The site on this target, the methyltransferase subunit of a type I restriction-modification system, poses a problem of mixed chemistry. Its helices expose aromatic and aliphatic side chains beside polar loops and charged groups, and a binder has to accommodate them all.

Target sequence: MAETNTSNVGFEKQIWDAACVLRGNLDASEYKSVVLGLIFLKYISDRFEVKYQELVDEGDGFEEDKDEYTAENIFFVPENARWSVIAAAAHTSEIGTVIDDAMRAIEQENKRLKDILPKNFARQELDKRRLGDVVDLFTNIQR

Starting binder, a helical miniprotein of 64 residues: SEKEDYEEGERLAKEINDALDRGDESEAVVLFFRLLKLAERSPKVLEVVAQAFKFFKEYWKRLQ

All structures and shifts in binding described here come from computation, not experiment. Each design edits the parent sequence, meaning the best one so far. At the start, binder helix 2 lies against target F40, I44, F75, R112 and I116, while helix 3 reaches target F11, S29 and Y43.

The first design, L36F in helix 2, is predicted to weaken binding. The binder's leucine rests against the target's own L36, and phenylalanine keeps that contact while adding target G37. Binder K37 also gains a hydrogen bond to the backbone of target D115. These gains do not explain the loss, and leucine stays.

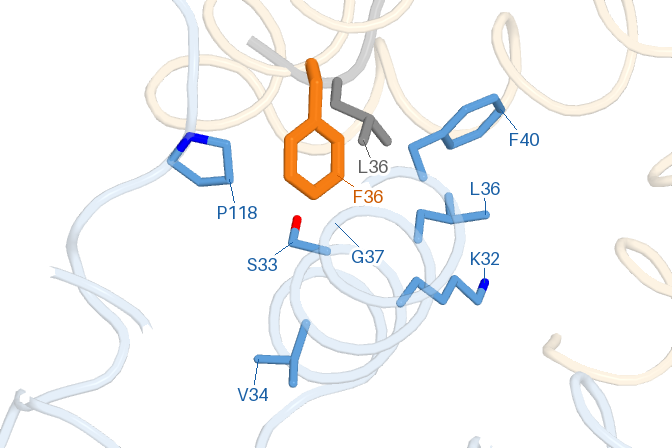
L36F beside target L36 and G37, with the old side chain in gray, the new one in orange and target residues in blue. In every panel, a dashed line is a polar contact in that particular model; a bond that most other predictions lack is treated as absent in the text.

With E27G in helix 2, computed binding goes down sharply. The glutamate forms a salt bridge with target R112, whereas the glycine design cannot be placed reliably on the target. Losing the charge pair and loosening the helix may both contribute.

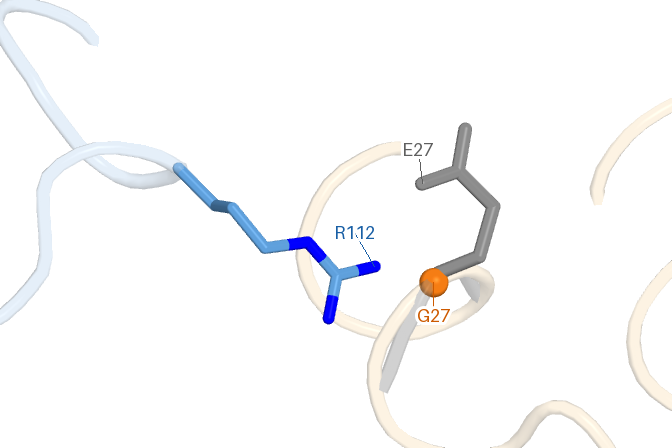
E27G near target R112, with the variant laid onto the parent pose.

F53Y in helix 3 is predicted to strengthen binding. Phenylalanine touches target F11, but the pose shifts and tyrosine lies against target I15, L36 and F40. Binder W60 gains packing against target F40 and Y43, while binder V49 leaves target L36. The hydroxyl has no identified partner, so the benefit may come from reseating the aromatic rings on the hydrophobic patch. This design becomes the parent sequence.

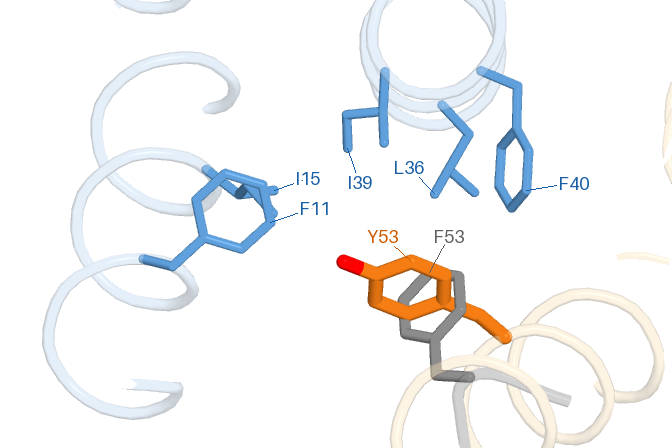
F53Y among target F11, I15, L36, I39 and F40.

N17K in helix 1 is predicted to diminish binding greatly. Neither side chain holds a lasting contact with the target, although binder F32 loses its contact with target L36. An indirect effect through the binder's fold is possible, but the contacts leave the cause open.

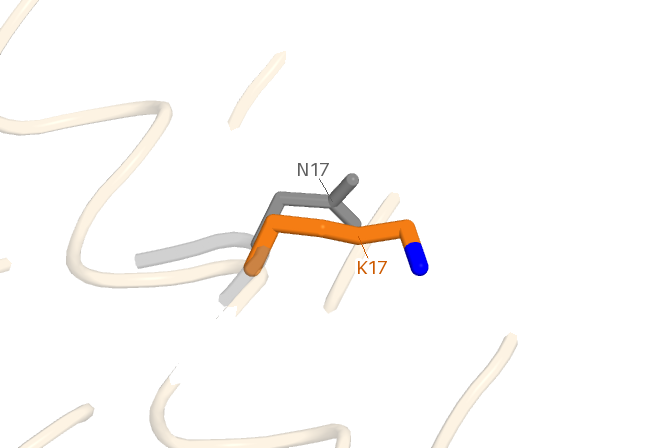
N17K, with no target residue near enough to draw.

Pairing V30T with R34D in helix 2 sends computed binding far down. In the parent sequence, V30 sits against target F75 and R112, and R34 against target I116. The new design adopts another pose, where T30 and D34 only graze target K13 and V9, respectively. Added polarity at 30 or a short acid at 34 could each spoil the original packing.

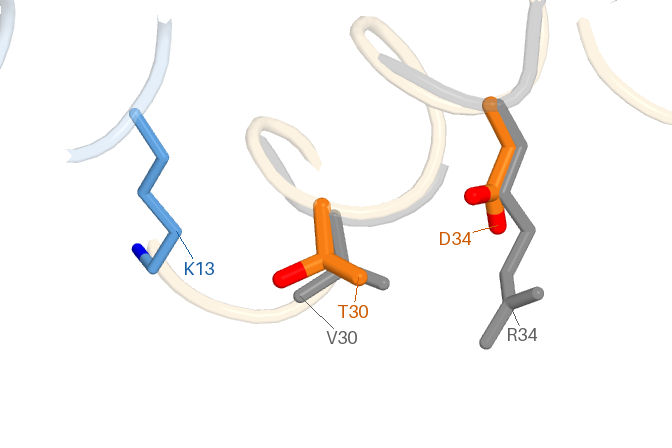
V30T and R34D with target K13, the old binder laid onto the new pose.

L36F together with L46I is predicted to weaken binding severely. Binder F36 extends beyond target L36 to S33 and P118, and I46 in helix 3 keeps leucine's contact with target S29. Binder Y53 also picks up target I39. The contacts offer no clear cause, though a bulky ring or a beta-branched residue in a helix might fit poorly.

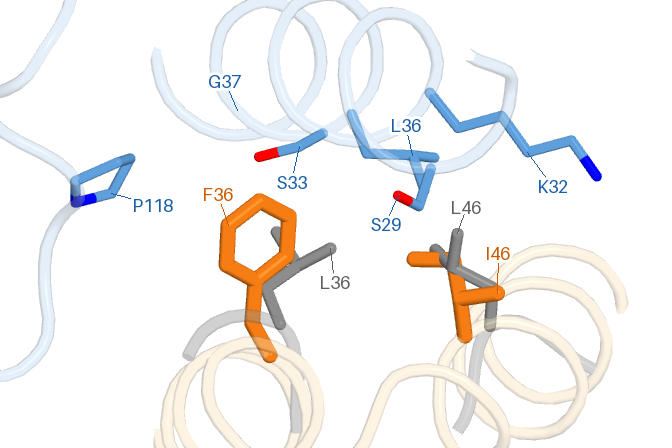
L36F and L46I near target S29, S33, L36 and P118.

Computed binding drops steeply with K37E in helix 2. Lysine only brushes target D115 and I116, and glutamate, in a different pose, only brushes target N5. Reversing the charge near the target's acidic D115 plausibly disfavors the original arrangement, since repulsion needs no close packing.

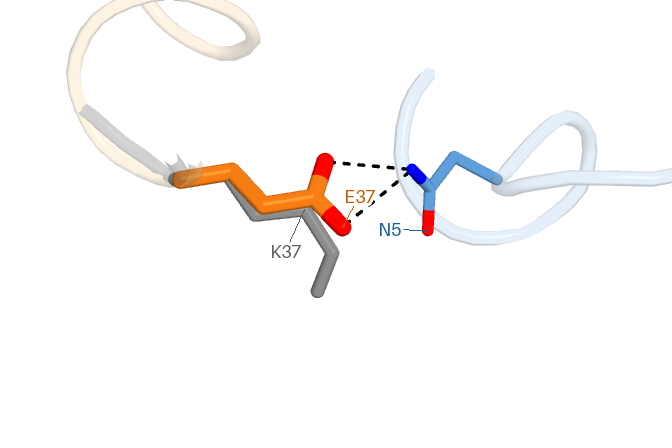
K37E with target N5, the old binder laid onto the new pose.

S26K in helix 2 is predicted to diminish binding substantially. Serine nestles against target N73 and F75 and hydrogen-bonds to target R112, while the lysine design finds no dependable placement. A long cation is probably ill suited to a close fit beside an arginine.

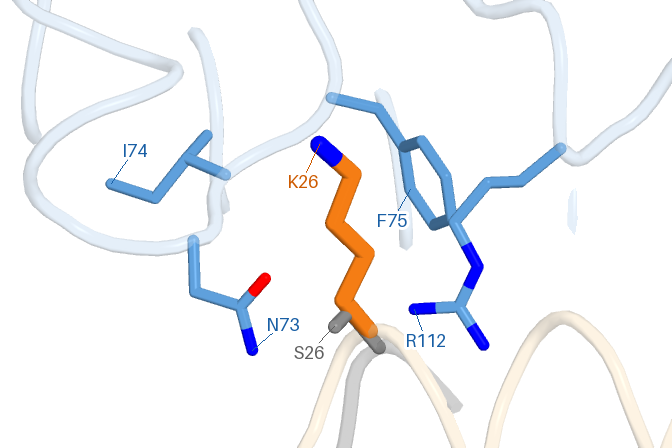
S26K beside target N73, F75 and R112.

For L36I combined with W60F, computed binding goes down heavily. Isoleucine still meets target L36. In helix 3, tryptophan spans target F40 and Y43, but phenylalanine reaches only Y43. The smaller ring may cover too little of this aromatic surface, though its effect cannot be separated from that of L36I.

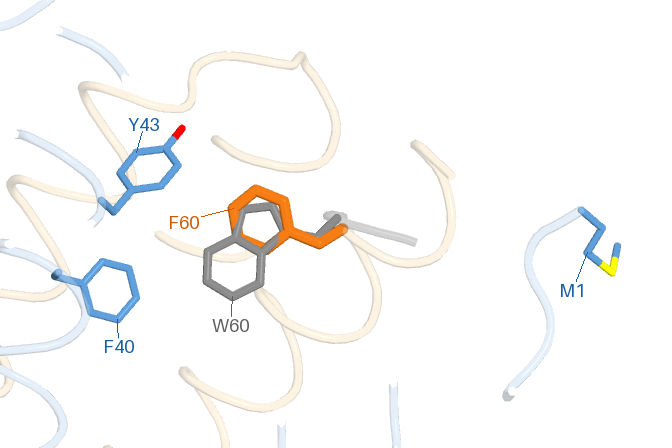
W60F with target F40 and Y43.

L36D is predicted to weaken binding by a wide margin. Where leucine packs against target L36, aspartate makes only glancing contact with target S33 and L36, and binder F33 loses target I44. A carboxylate is costly to strip of water and probably earns little back on this nonpolar surface.

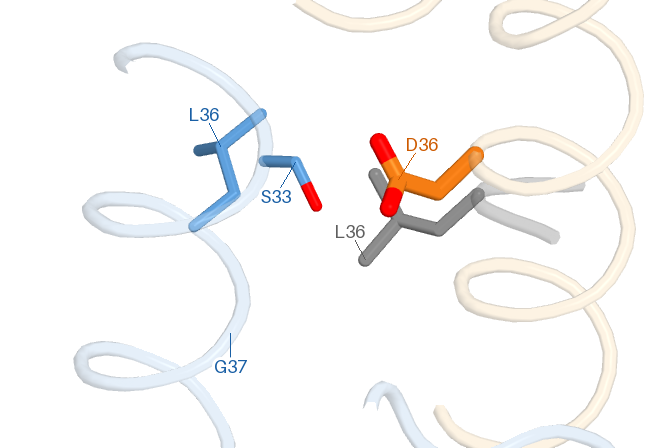
L36D near target S33, L36 and G37.

A design carrying S26N and L36R shows a large fall in computed binding. Asparagine stays against target N73 and F75 but trades serine's hydrogen bond to target R112 for bonds to target R47 and the N73 backbone. Arginine leaves target L36, hydrogen-bonding to target S33 and touching P118, and binder V30 loses target F75. The new polar bonds apparently fail to repay what is lost, with neither edit separable.

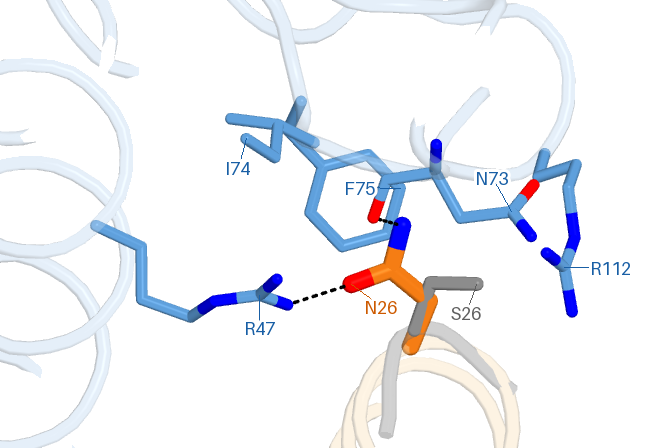
S26N among target R47, N73, F75 and R112.

V30P is predicted to diminish binding drastically. Valine lies against target F75 and R112, whereas the proline design yields no trustworthy pose. Proline lacks the backbone amide hydrogen that a helix uses, so it likely distorts helix 2 at the interface.

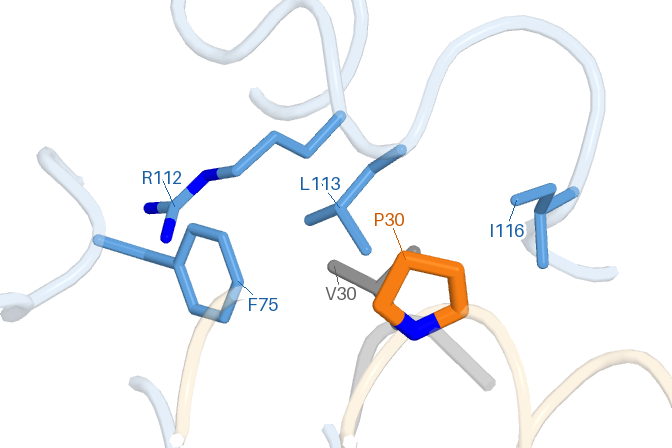
V30P near target F75, R112, L113 and I116.

With F32I in helix 2, computed binding goes down. Phenylalanine bridges target L36 and F40, while isoleucine keeps only F40. Binder K37, V49 and F56 gain contacts with target I116, L36 and F11, respectively, but binder W60 comes off target F40 and Y43. The ring at 32 may help seat the surrounding aromatic cluster. The parent sequence still carries only F53Y.

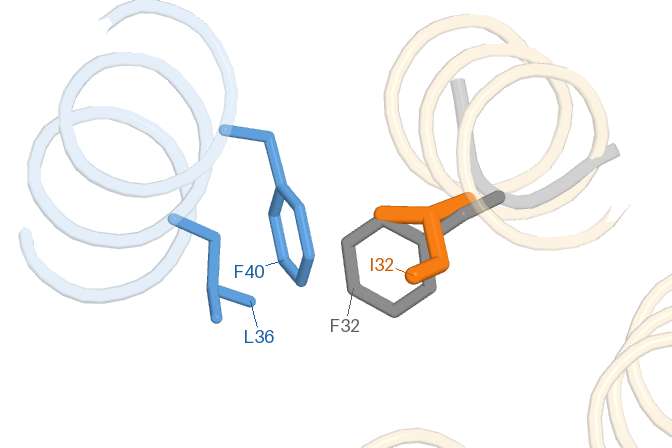
F32I beside target L36 and F40.

V29I in helix 2 is predicted to boost binding. Isoleucine retains valine's contacts with target Y43, I44 and F75 and also reaches F40, while binder E25 gains packing against target Y43. One extra carbon seems to fill spare hydrophobic space. The edit joins F53Y in the parent sequence.

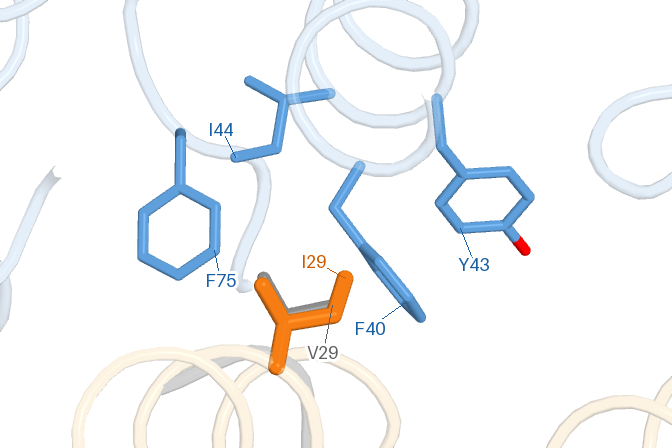
V29I among target F40, Y43, I44 and F75.

Y59L in helix 3 takes computed binding down sharply. Neither the parent's tyrosine nor the leucine touches the target consistently. However, binder Y53 loses target L36 and F40, and binder E25 loses its packing against target Y43, suggesting that Y59 supports the interface indirectly.

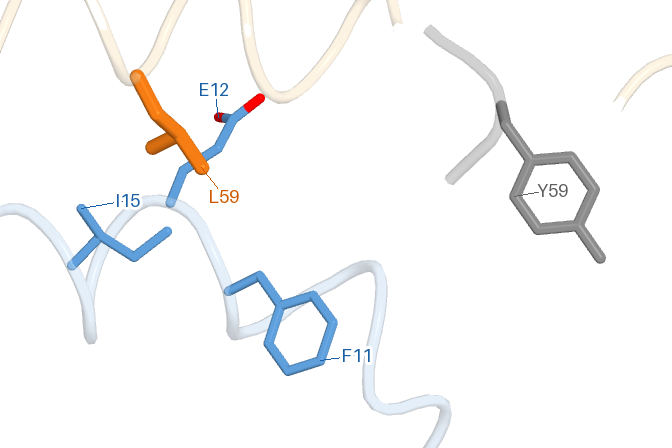
Y59L with target F11, E12 and I15, the old binder laid onto the new pose.

Together, L36N and K61L are predicted to weaken binding. Binder L36 here rests on target S33 and L36, whereas asparagine scarcely reaches S33. In helix 3, K61 has no stable partner and its replacement just skims target N8. Lost nonpolar packing at 36 is a reasonable suspect, but neither edit is tested alone.

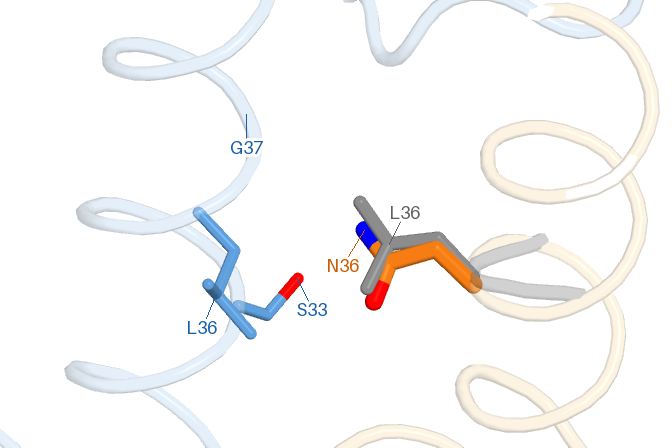
L36N near target S33, L36 and G37.

Computed binding goes up with L46M and K57Q, both in helix 3. Leucine touches only target S29, while the longer, flexible methionine lies along target S29, K32 and S33. Glutamine gives up lysine's packing and salt bridge with target E12, keeping only faint contact. Broader packing may outweigh the lost charge pair, although the gain can be assigned only to the two edits jointly. Both enter the parent sequence.

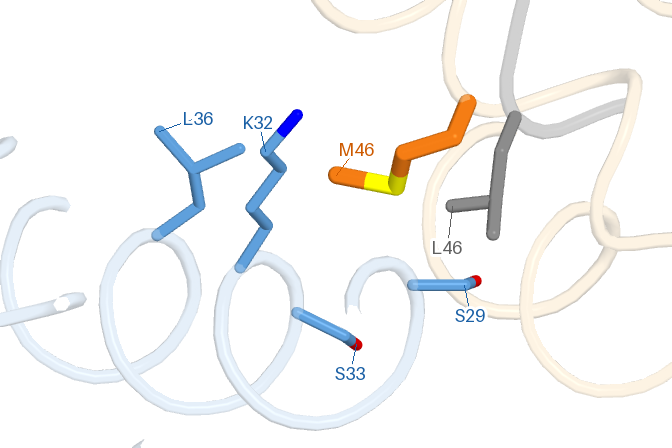
L46M beside target S29, K32 and S33.

E40Q with Q57E leaves computed binding essentially unchanged. At binder position 40 in helix 2, either residue makes only marginal contact with target S33, P118 and N120. E57 puts a like charge near target E12, which glutamine merely grazes. Water may screen that repulsion, or the edits may offset each other. Neither is kept.

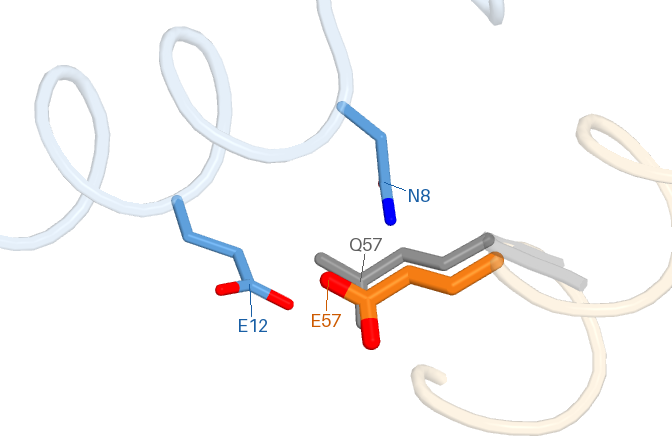
Q57E near target N8 and E12.

The best design overall carries V29I, L46M, F53Y and K57Q. It is predicted to bind far more strongly than the start, and its interface is modelled with confidence.

Final sequence: SEKEDYEEGERLAKEINDALDRGDESEAIVLFFRLLKLAERSPKVMEVVAQAYKFFQEYWKRLQ

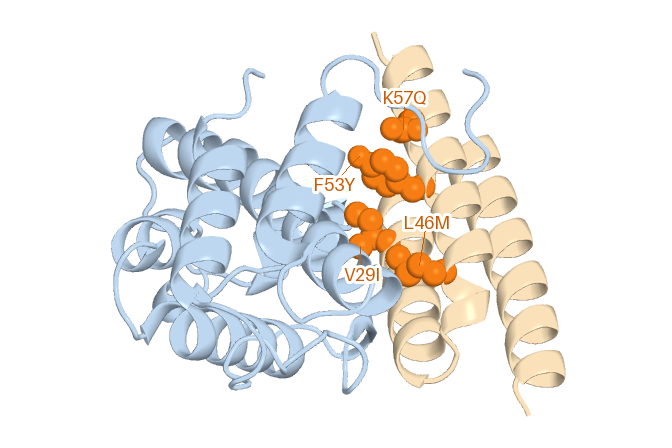
The final complex, with the target in pale blue, the binder in pale orange and side chains that differ from the start as orange spheres.

The predictions favor a hydrophobic binder face centered on target F40. On binder helix 2, that means aliphatic I29 and V30 against target F75, aromatic F32 and F33, and leucine at 36, where every design with a replacement fares worse. On helix 3, they favor tyrosine at 53, aromatic F56 and W60, and methionine at 46, as tested alongside Q57. At the polar rim, they favor small S26 and acidic E27 facing target R112, with binder E25 meeting target Y43 and R47.

The predictions argue against glycine or proline in the contact stretch of binder helix 2, lysine at 26, charge or extra bulk at 36, and an acid near target D115. They also favor keeping binder N17 and Y59 despite their lack of steady contact, and preserving the central packing over adding contacts at its expense.